# Side-chain swaps in an antibody Fv against a YCII-related protein

The target was a YCII-related domain-containing protein from Bacteroidota, possibly a single domain of the full protein.

Target sequence: MRKLKLIWDFKGPDGKKTAEHHLIHLKEYVERKDFDFIASGVEAVSENHHLAFVAVEEANMIEVRDDLRPHRGQLWTKTD

Starting Fv: VH: EVQLQQSGAELVKPGASVKLSCTASGFTNDLDEFHWVKQRPEQGLEWIGRIYLGLGYTKYDPKFQGKATITADTSSNSAYLQLSSLTSEDTAVYYCSRDEFMRGRYYWGQGTLVTVSA VL: DIQMTQSPSSLSASLGGKVTITCKASQDIFKPLAWYQHKPGKGPRLLIHYGSILQPGIPSRFSGSGSGRDYSFSISNLEPEDIATYYCLQTFSLSTFGGGTKLEIK

Predicted starting complex, target first:
Amino acid sequence: MRKLKLIWDFKGPDGKKTAEHHLIHLKEYVERKDFDFIASGVEAVSENHHLAFVAVEEANMIEVRDDLRPHRGQLWTKTD
Amino acid sequence: EVQLQQSGAELVKPGASVKLSCTASGFTNDLDEFHWVKQRPEQGLEWIGRIYLGLGYTKYDPKFQGKATITADTSSNSAYLQLSSLTSEDTAVYYCSRDEFMRGRYYWGQGTLVTVSA
Amino acid sequence: DIQMTQSPSSLSASLGGKVTITCKASQDIFKPLAWYQHKPGKGPRLLIHYGSILQPGIPSRFSGSGSGRDYSFSISNLEPEDIATYYCLQTFSLSTFGGGTKLEIK
């Protein structure tokens, strides 16, 4: 079954801090849900661009997308 | 660069059903959604519903529950709107649009006129 | 379900002028609000999404603002091609168009 990465982008000099703060909220959300999440984290895209993400099974994606309003989404390609 | 082409005008009788199509060309992604919108003569736009292409999940405005059925065929990059039990209230132009994963970038078709006449 | 109250229903303004259209939601929608231009015989044209983000290719004389329940859309330096009907659309929960604003230029 397909897996999706839901992404929030944070640009500028405070991008890393903002992404890390957002991840805290994502983890609080994950703890409240009855289904498993694949992953969550922060990634540096560049020095002034960080993202926060959650990865979910496609069956759960629409609920999470509508609750959290990510900026974008893509197929989750990492193997864990 | 994504273009949506809708099927041609329909003249139909009350009580019948009609099925409209909307085909995307250019690069498309099955993480997208097709939406359908109605505009009666001299009136505003009304959202009918949408289909998520990845799983075929649909949502409808309650006003169109039982009237409209939205389907898709990802192999042909097409979405369909079926309208049942047609009445004069269904005479309208119907638009399709495509949403790239909630980015608010809707691509729109040219519209399809449906005329319901005895 | 969320209702959108768009005001005014019609406007008449002069070339080079400025107009402002408002939409009020029946509850907080948290920014997924779009503004569309619609001309007869064509599909709607997205101008602004997410309350204030101007689409590529749309002139900067179009602008949007707002948050929560209250959203505004403005056109400055009105041109003849701006004759159209304008709609807001909320996409927070399902989707709901405002009633539309017909703009005429005298």
């Amino acid at each position: 079954m397909r897996k999706l990465k839901l992404i929030w982008d944070f640009k500028g000099p405070d991008g890393k801090k903002t992404a890390e703060h957002h991840l805290i909220h994502l983890k609080e959300y994950v703890e409240r849900k009855d289904f498993d999440f694949i992953a969550s984290g922060v990634e540096a895209v560049s020095e002034n661009h960080h993202l926060a993400f959650v990865a979910v099974e496609e069956a759960n994606m629409i609920e999470v997308r509508d609750d959290l309003r990510p900026h974008r989404g893509q197929l989750w390609t990492k193997t864990d | 660069e994504v273009q949506l082409q809708q099927s041609g005008a329909e003249l139909v009788k009350p009580g019948a059903s009609v099925k409209l199509s909307c085909t995307a060309s250019g690069f498309t992604n099955d993480l997208d959604e097709f939406h359908w919108v109605k505009q009666r003569p001299e009136q505003g736009l009304e959202w009918i519903g949408r289909i998520y292409l990845g799983l075929g999940y649909t949502k409808y405005d309650p006003k169109f529950q039982g009237k409209a059925t939205i389907t898709a065929d990802t192999s042909s990059n097409s979405a369909y709107l079926q309208l049942s039990s047609l009445t004069s209230e269904d005479t309208a132009v119907y638009y399709c649009s495509r949403d790239e994963f909630m980015r608010g970038r809707y691509y729109w078709g040219q519209g399809t006129l449906v005329t319901v006449s005895a | 379900d969320i209702q959108m109250t768009q005001s005014p229903s019609s406007l008449s303004a002069s070339l080079g002028g400025k107009v402002t259209i408002t939409c009020k939601a029946s509850q907080d929608i948290f920014k997924p609000l779009a503004w569309y231009q619609h001309k007869p015989g064509k599909g709607p044209r997205l101008l602004i999404h997410y309350g204030s983000i101007l689409q590529p290719g749309i002139p900067s004389r179009f602008s949007g603002s707002g948050s929560g329940r209250d959203y505004s859309f403005s056109i400055s330096n009105l041109e003849p091609e701006d004759i159209a009907t304008y709609y807001c659309l909320q996409t927070f929960s399902l989707s709901t168009f405002g009633g539309g604003t017909k703009l005429e230029i005298k």

Residues are numbered sequentially along each chain, not by an antibody scheme. The site spanned a helical face of the target (Glu58, Met61, Ile62, Arg65), the loop at Arg69, strand residues including Leu4, Leu6 and Arg72 to Gln74, and Arg2 near the start of the chain. All structures and binding outcomes here were computed, and none was measured. Each mutant was compared with the reference, meaning the best design so far, which was initially the starting Fv.

Mutant 1. Heavy-chain D30S and L31A were made together. Asp30 had formed a salt bridge with target Arg2, and Leu31 had rested against target Leu4 and Gln74. For this binder, predicted association was strongly disfavored relative to the reference. No reliable pose emerged. Losing the charge pair, the hydrophobic contact or both could have been responsible.

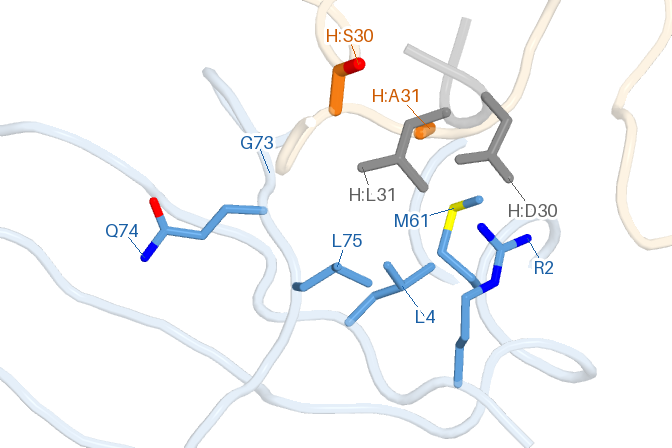
Heavy-chain D30S and L31A near target Arg2, Leu4 and Gln74, with old side chains gray, new ones orange and target residues blue. Each close-up shows one of several predicted models, with close polar atoms joined by dashes; some don't hold up in repeat predictions, and the text doesn't count them.

Mutant 2. Light-chain I53M changed a CDR-L2 isoleucine that had no steady contact with the target. Mutant and reference were predicted to bind about equally. Methionine made no steady contact either. The backbone hydrogen bond between light-chain Thr91 and target Arg69 disappeared, apparently at little cost.

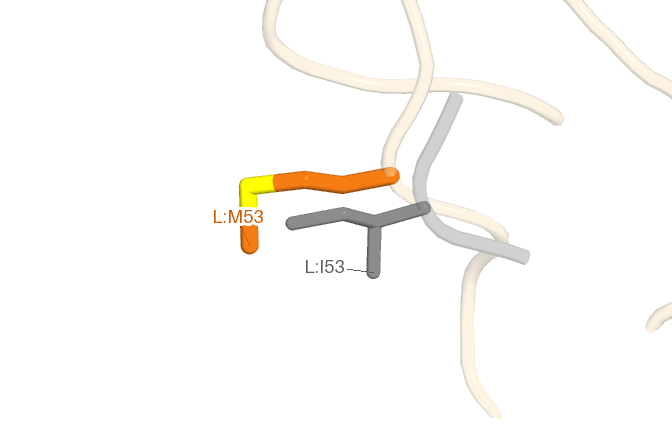
Light-chain I53M, with no target residue near enough to be drawn.

Mutant 3. Heavy-chain Y52K replaced a CDR-H2 tyrosine that had hydrogen-bonded to target Glu58 and lain against Glu58, Met61 and Ile62. The prediction was that this swap would severely compromise binding. The mutant could not be placed with confidence. Lysine could in principle pair with the glutamate, but its flexible, charged chain was probably a poor substitute for a ring covering the helix's hydrophobic residues.

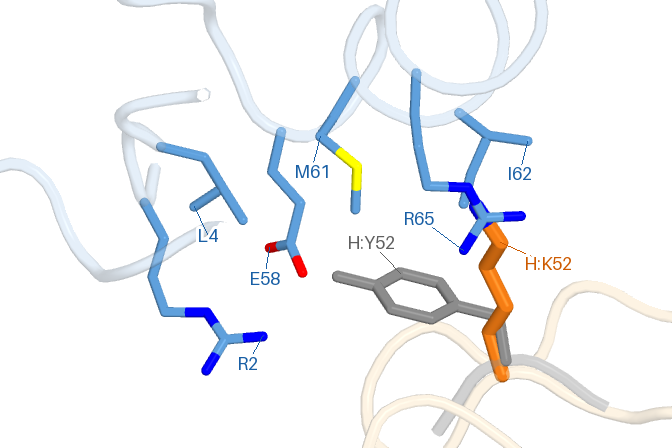
Heavy-chain Y52K laid onto the reference pose, near target Glu58, Met61 and Ile62.

Mutant 4. Heavy-chain L55F was paired with heavy-chain F101N. Leu55 had touched target Glu58, while Phe101 in CDR-H3 had nestled among target Leu6, Met61, Arg65, Arg72 and Gly73. The computed outcome was a large loss of binding. The pose was too uncertain to assign contacts. A small polar amide plausibly failed to fill the space between helix and strands, though the swap at 55 may also have contributed.

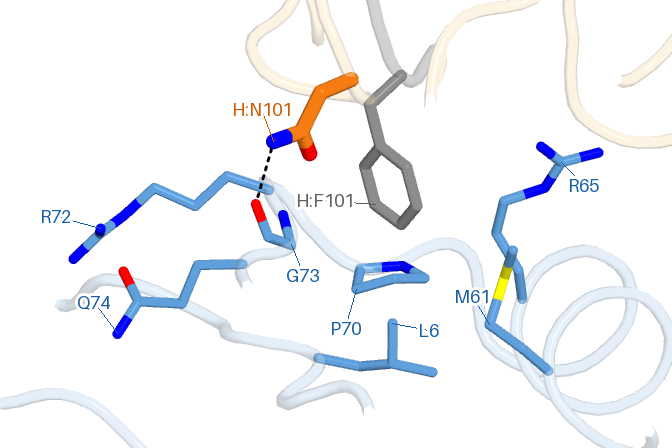
Heavy-chain F101N among target Leu6, Met61, Arg65, Arg72 and Gly73.

Mutant 5. Heavy-chain F101Y added a hydroxyl to that same ring, and light-chain S93F replaced a CDR-L3 serine that had only grazed target Arg69. With both swaps, affinity was expected to fall. No dependable pose was found. The hydroxyl may have been hard to accommodate, or the new light-chain ring may have crowded the interface.

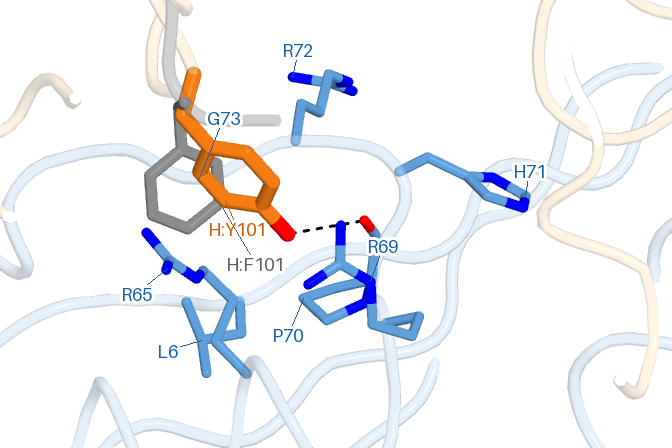
Heavy-chain F101Y near target Leu6, Arg65, Pro70 and Arg72.

Mutant 6. Heavy-chain R103K came with light-chain F92H. Arg103 had brushed target His71 and Arg72, and Phe92 had leaned on target Arg69 and shared a backbone hydrogen bond with it. Modelled association was on par with the reference. Lys103 had no steady contact, while His92 kept the hydrogen bond without the packing. Neither original side chain seemed essential.

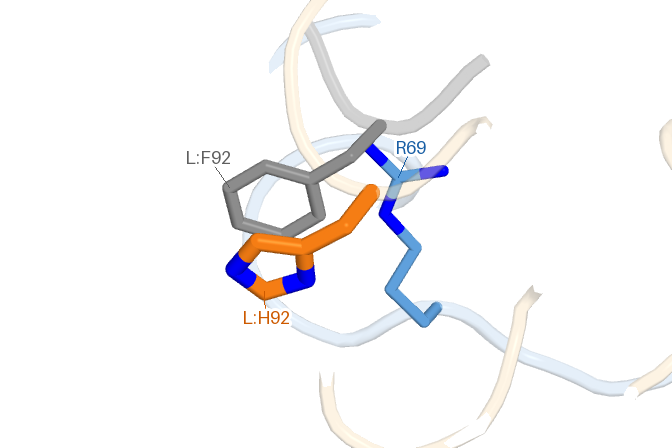
Light-chain F92H beside target Arg69.

Mutant 7. Heavy-chain L55Y and light-chain F92S changed residues that had lain against target Glu58 and Arg69, respectively. Set against the reference, the mutant was predicted to bind far more weakly. Its placement was uncertain. As in mutant 4, an aromatic ring at heavy-chain 55 may have been too bulky, but neither ring was tried alone, and serine at light-chain 92 may have removed support that histidine preserved.

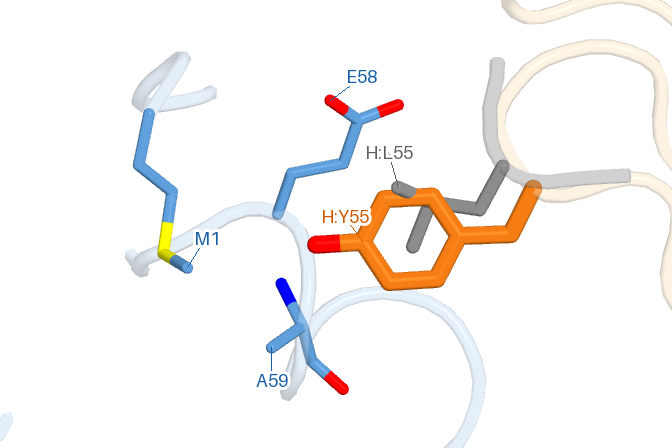
Heavy-chain L55Y near target Met1, Glu58 and Ala59.

Mutant 8. Heavy-chain Y52W replaced the tyrosine on target Glu58, Met61 and Ile62, and light-chain S93E replaced the serine at the edge of target Arg69. Binding was predicted to be badly compromised. There was no trustworthy pose to inspect. Tryptophan is larger than tyrosine and lacks its hydroxyl, so it may have fitted the helix poorly, although the added negative charge could also have mattered.

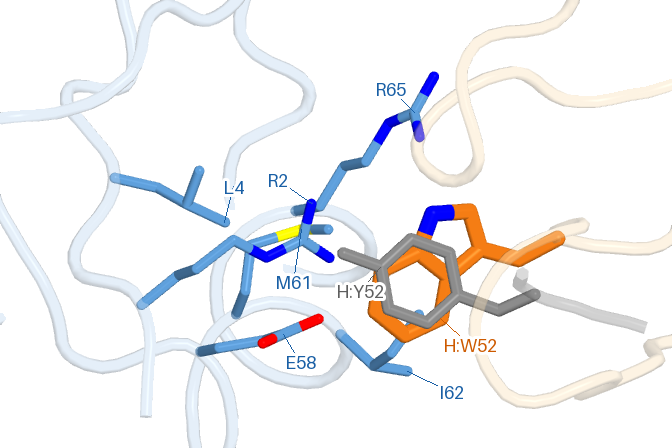
Heavy-chain Y52W near target Glu58, Met61, Ile62 and Arg65.

Mutant 9. Heavy-chain Y52I and F101L made two aromatic residues aliphatic, one on the target helix and one between helix and strands. The modelled outcome was a large loss of binding. The complex could not be confidently positioned. Hydrophobic character alone was apparently insufficient at one or both positions, perhaps because branched side chains cannot reproduce the flat face of a ring.

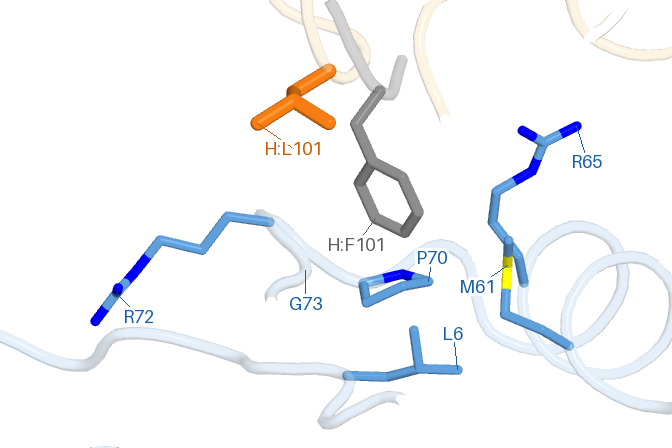
Heavy-chain F101L laid onto the reference pose, near target Leu6, Met61, Arg65 and Arg72.

Mutant 10. Heavy-chain E33R reversed the charge of a CDR-H1 glutamate that had formed a salt bridge with target Arg65. With this swap, affinity was expected to drop sharply. No reliable contacts could be read. Repulsion was the likely cause, since the new arginine would face target Arg65, which already had heavy-chain Arg50 nearby.

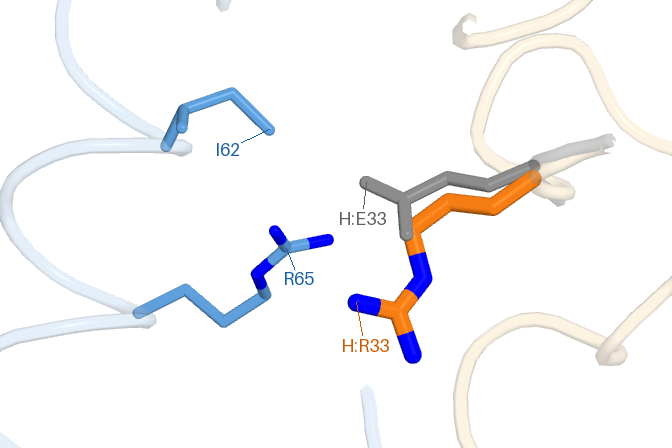
Heavy-chain E33R laid onto the reference pose, beside target Ile62 and Arg65.

Mutant 11. Light-chain S93R replaced the serine that had grazed target Arg69. For this binder, predicted association was favored over the reference. Arg93 formed a salt bridge with target Asp67, lay against Asp66 and made a main-chain hydrogen bond with it. Elsewhere, heavy-chain Lys59 paired with target Asp66, and the target backbone gained hydrogen bonds at Gly73 with heavy-chain Phe101 and at Arg69 with light-chain Tyr50. Heavy-chain Phe101 and Met102 lost their packing against target Met61 and Arg65, respectively, and light-chain Phe92 lost its hydrogen bond to target Arg69. A long cation probably suited this acidic end of the helix, consistent with the losses in mutants carrying phenylalanine or glutamate here. This mutant became the reference.

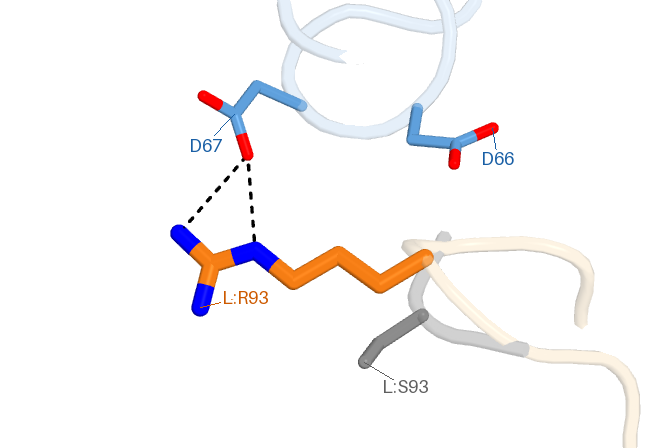
Light-chain S93R beside target Asp66 and Asp67, with the old binder laid onto the new pose.

Mutant 12. Light-chain I53M was tried again, now on the S93R background, where Ile53 still had no steady contact. Mutant and reference were predicted to bind much the same. This time methionine reached target His71, but the contact was presumably too peripheral to matter, and the swap was not kept.

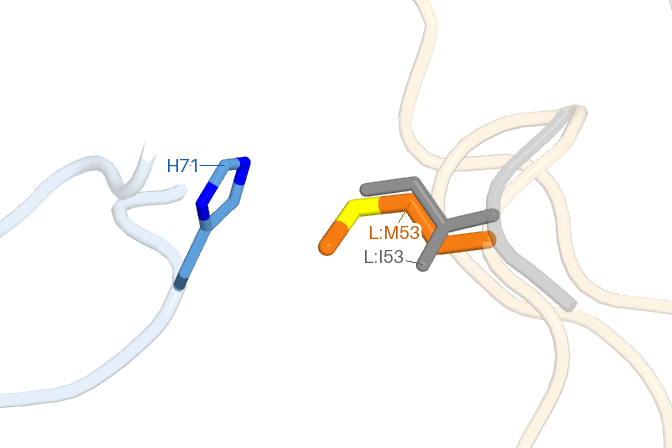
Light-chain I53M beside target His71.

Mutant 13. Heavy-chain R103Y changed an arginine with no persistent target contact in the current reference. The prediction was that binding would be essentially untouched. Tyrosine found no partner either. Together with the earlier lysine, this suggested that position 103 contributed little to the interface.

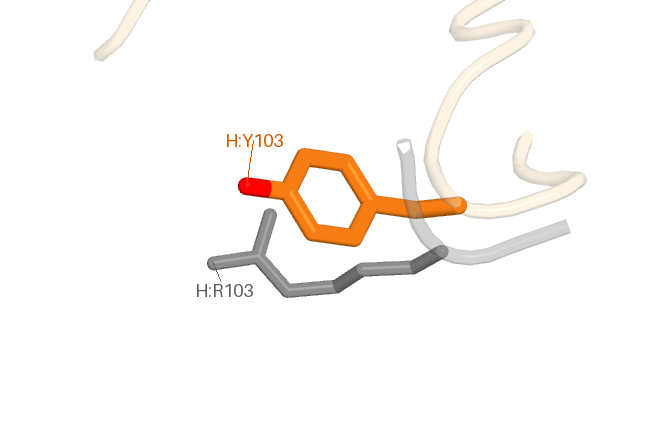
Heavy-chain R103Y, with no target residue close enough to be shown.

Mutant 14. Light-chain P32N and S95P were combined. Pro32 had rested against target Arg69, and Ser95 had made no steady contact. The computed outcome was no real change in binding. Asn32 still touched target Arg69, and Pro95 remained unengaged. Light-chain Phe92 regained its hydrogen bond to that arginine, while light-chain Tyr50 stopped packing against it. The bonds from heavy-chain Lys59 and Phe101 to target Asp66 and Gly73 also lapsed. These changes may have been minor or offsetting, and neither swap was kept.

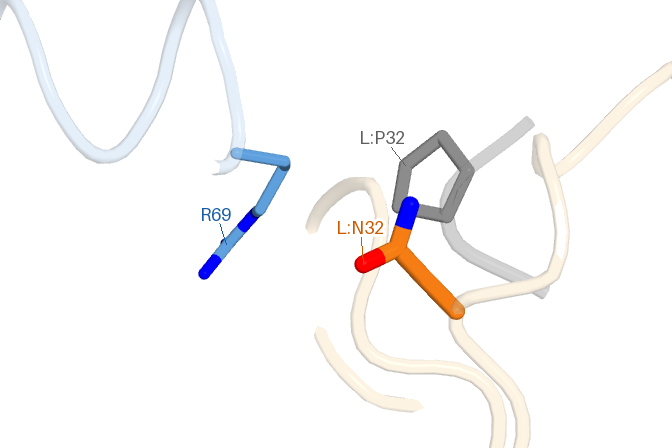
Light-chain P32N beside target Arg69.

Mutant 15. Heavy-chain L55N and M102E were made together. Leu55 had lain against target Glu58, and Met102 had only skimmed target Arg72 and Gly73. With these swaps, affinity was expected to rise greatly. Asn55 made only slight contact with target Glu58, while Glu102 settled against target Gln74. Heavy-chain Leu31 gained a backbone hydrogen bond with target Arg65 and packing against Gln74. Heavy-chain Glu33 now also pressed against target Arg65, and heavy-chain Arg50 no longer sat close to that like charge. An acid may have suited the arginine-rich surroundings, and a small polar residue may have suited the target's Glu58, but neither swap was isolated. Both were carried forward with light-chain S93R as the new reference.

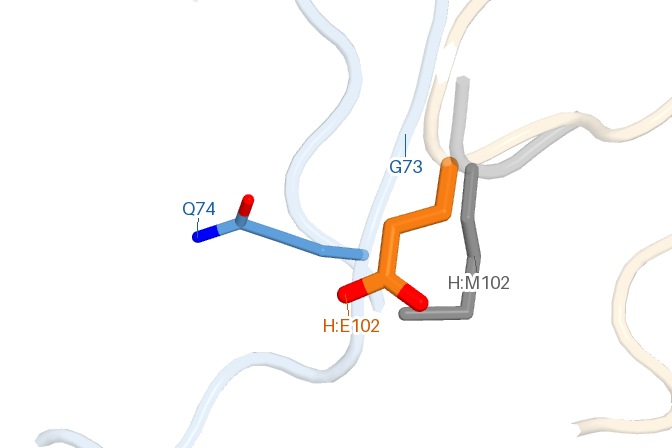
Heavy-chain M102E near target Gly73 and Gln74.

Mutant 16. Heavy-chain F101I replaced the ring that now lay among target Leu6, Arg65, Pro70, Arg72 and Gly73. Modelled association was strongly disfavored relative to the reference. Isoleucine kept contact with target Arg72 and Gly73, including the main-chain hydrogen bond to Gly73, but lost Leu6, Arg65 and Pro70. Heavy-chain Leu31 lost its hydrogen bond to target Arg65, and heavy-chain Glu33 lost both its salt bridge with target Arg69 and its unfavorable proximity to Asp66. This lone swap suggested that the ring filled the pocket and helped seat neighboring residues.

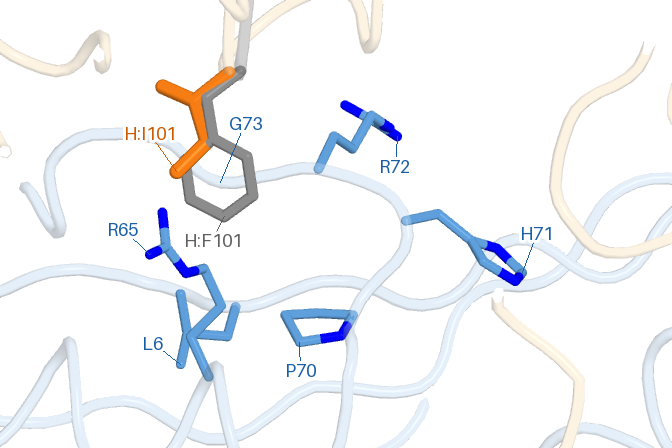
Heavy-chain F101I among target Leu6, Arg65, Pro70, Arg72 and Gly73.

Mutant 17. Light-chain T91D replaced a threonine that had shared a backbone hydrogen bond with target Arg69. Compared with the reference, the mutant was predicted to bind more weakly. Asp91 scarcely reached that arginine and formed no salt bridge. Heavy-chain Leu31 and Glu102 also lost their packing against target Leu75 and Gln74, respectively. Local geometry probably mattered more here than the offer of an opposite charge.

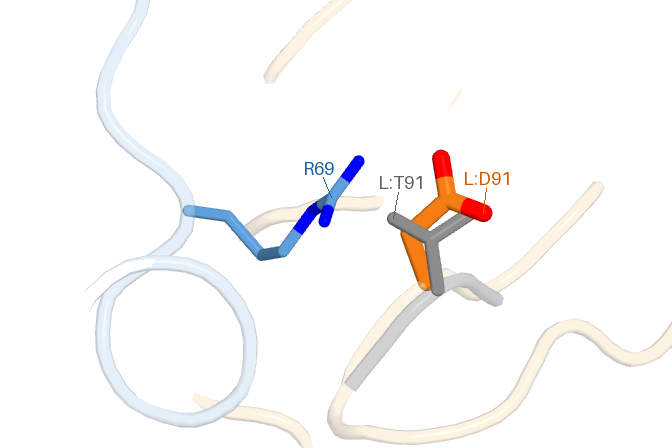
Light-chain T91D beside target Arg69.

The best design overall was mutant 15, carrying heavy-chain L55N and M102E and light-chain S93R. It was predicted to bind far better than the starting Fv, and its interface was modelled with confidence.

Final Fv: VH: EVQLQQSGAELVKPGASVKLSCTASGFTNDLDEFHWVKQRPEQGLEWIGRIYLGNGYTKYDPKFQGKATITADTSSNSAYLQLSSLTSEDTAVYYCSRDEFERGRYYWGQGTLVTVSA VL: DIQMTQSPSSLSASLGGKVTITCKASQDIFKPLAWYQHKPGKGPRLLIHYGSILQPGIPSRFSGSGSGRDYSFSISNLEPEDIATYYCLQTFRLSTFGGGTKLEIK

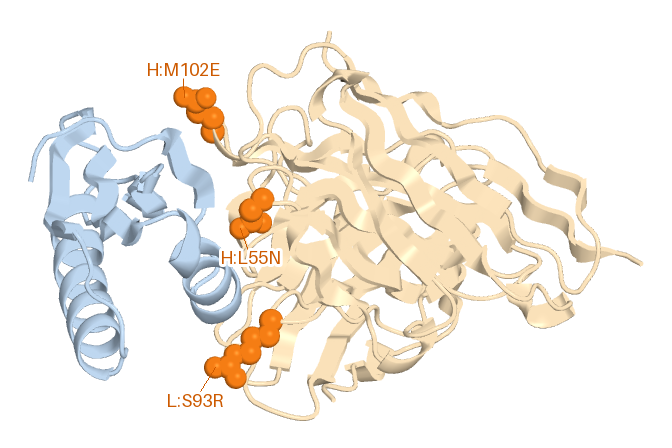
The final complex, with the target pale blue, the binder pale orange and the side chains that differ from the start as orange spheres.

Taken together, the predictions favored an interface built around two heavy-chain aromatics: Tyr52 on target Glu58, Met61 and Ile62, and Phe101 between the target's helix and strands. They also favored charges matched to each part of the site, with an acid at heavy-chain 33 facing target Arg65 and Arg69, and an arginine at light-chain 93 reaching target Asp66 and Asp67. In the final model, heavy-chain Asp99 also paired with target Arg65, and heavy-chain Arg50 and Lys59 with target Asp66. Heavy-chain Asp30 with Leu31, and Asn55 with Glu102, were preferred as pairs, their individual contributions unknown.

The predictions disfavored lysine at heavy-chain 52, isoleucine at 101, arginine at 33 and aspartate at light-chain 91. Every other replacement of the two aromatics, and both rings tried at heavy-chain 55, also accompanied predicted losses, though only in double mutants. The swaps tried at heavy-chain 103 and light-chain 32, 53 and 95 were tolerated but brought no predicted gain.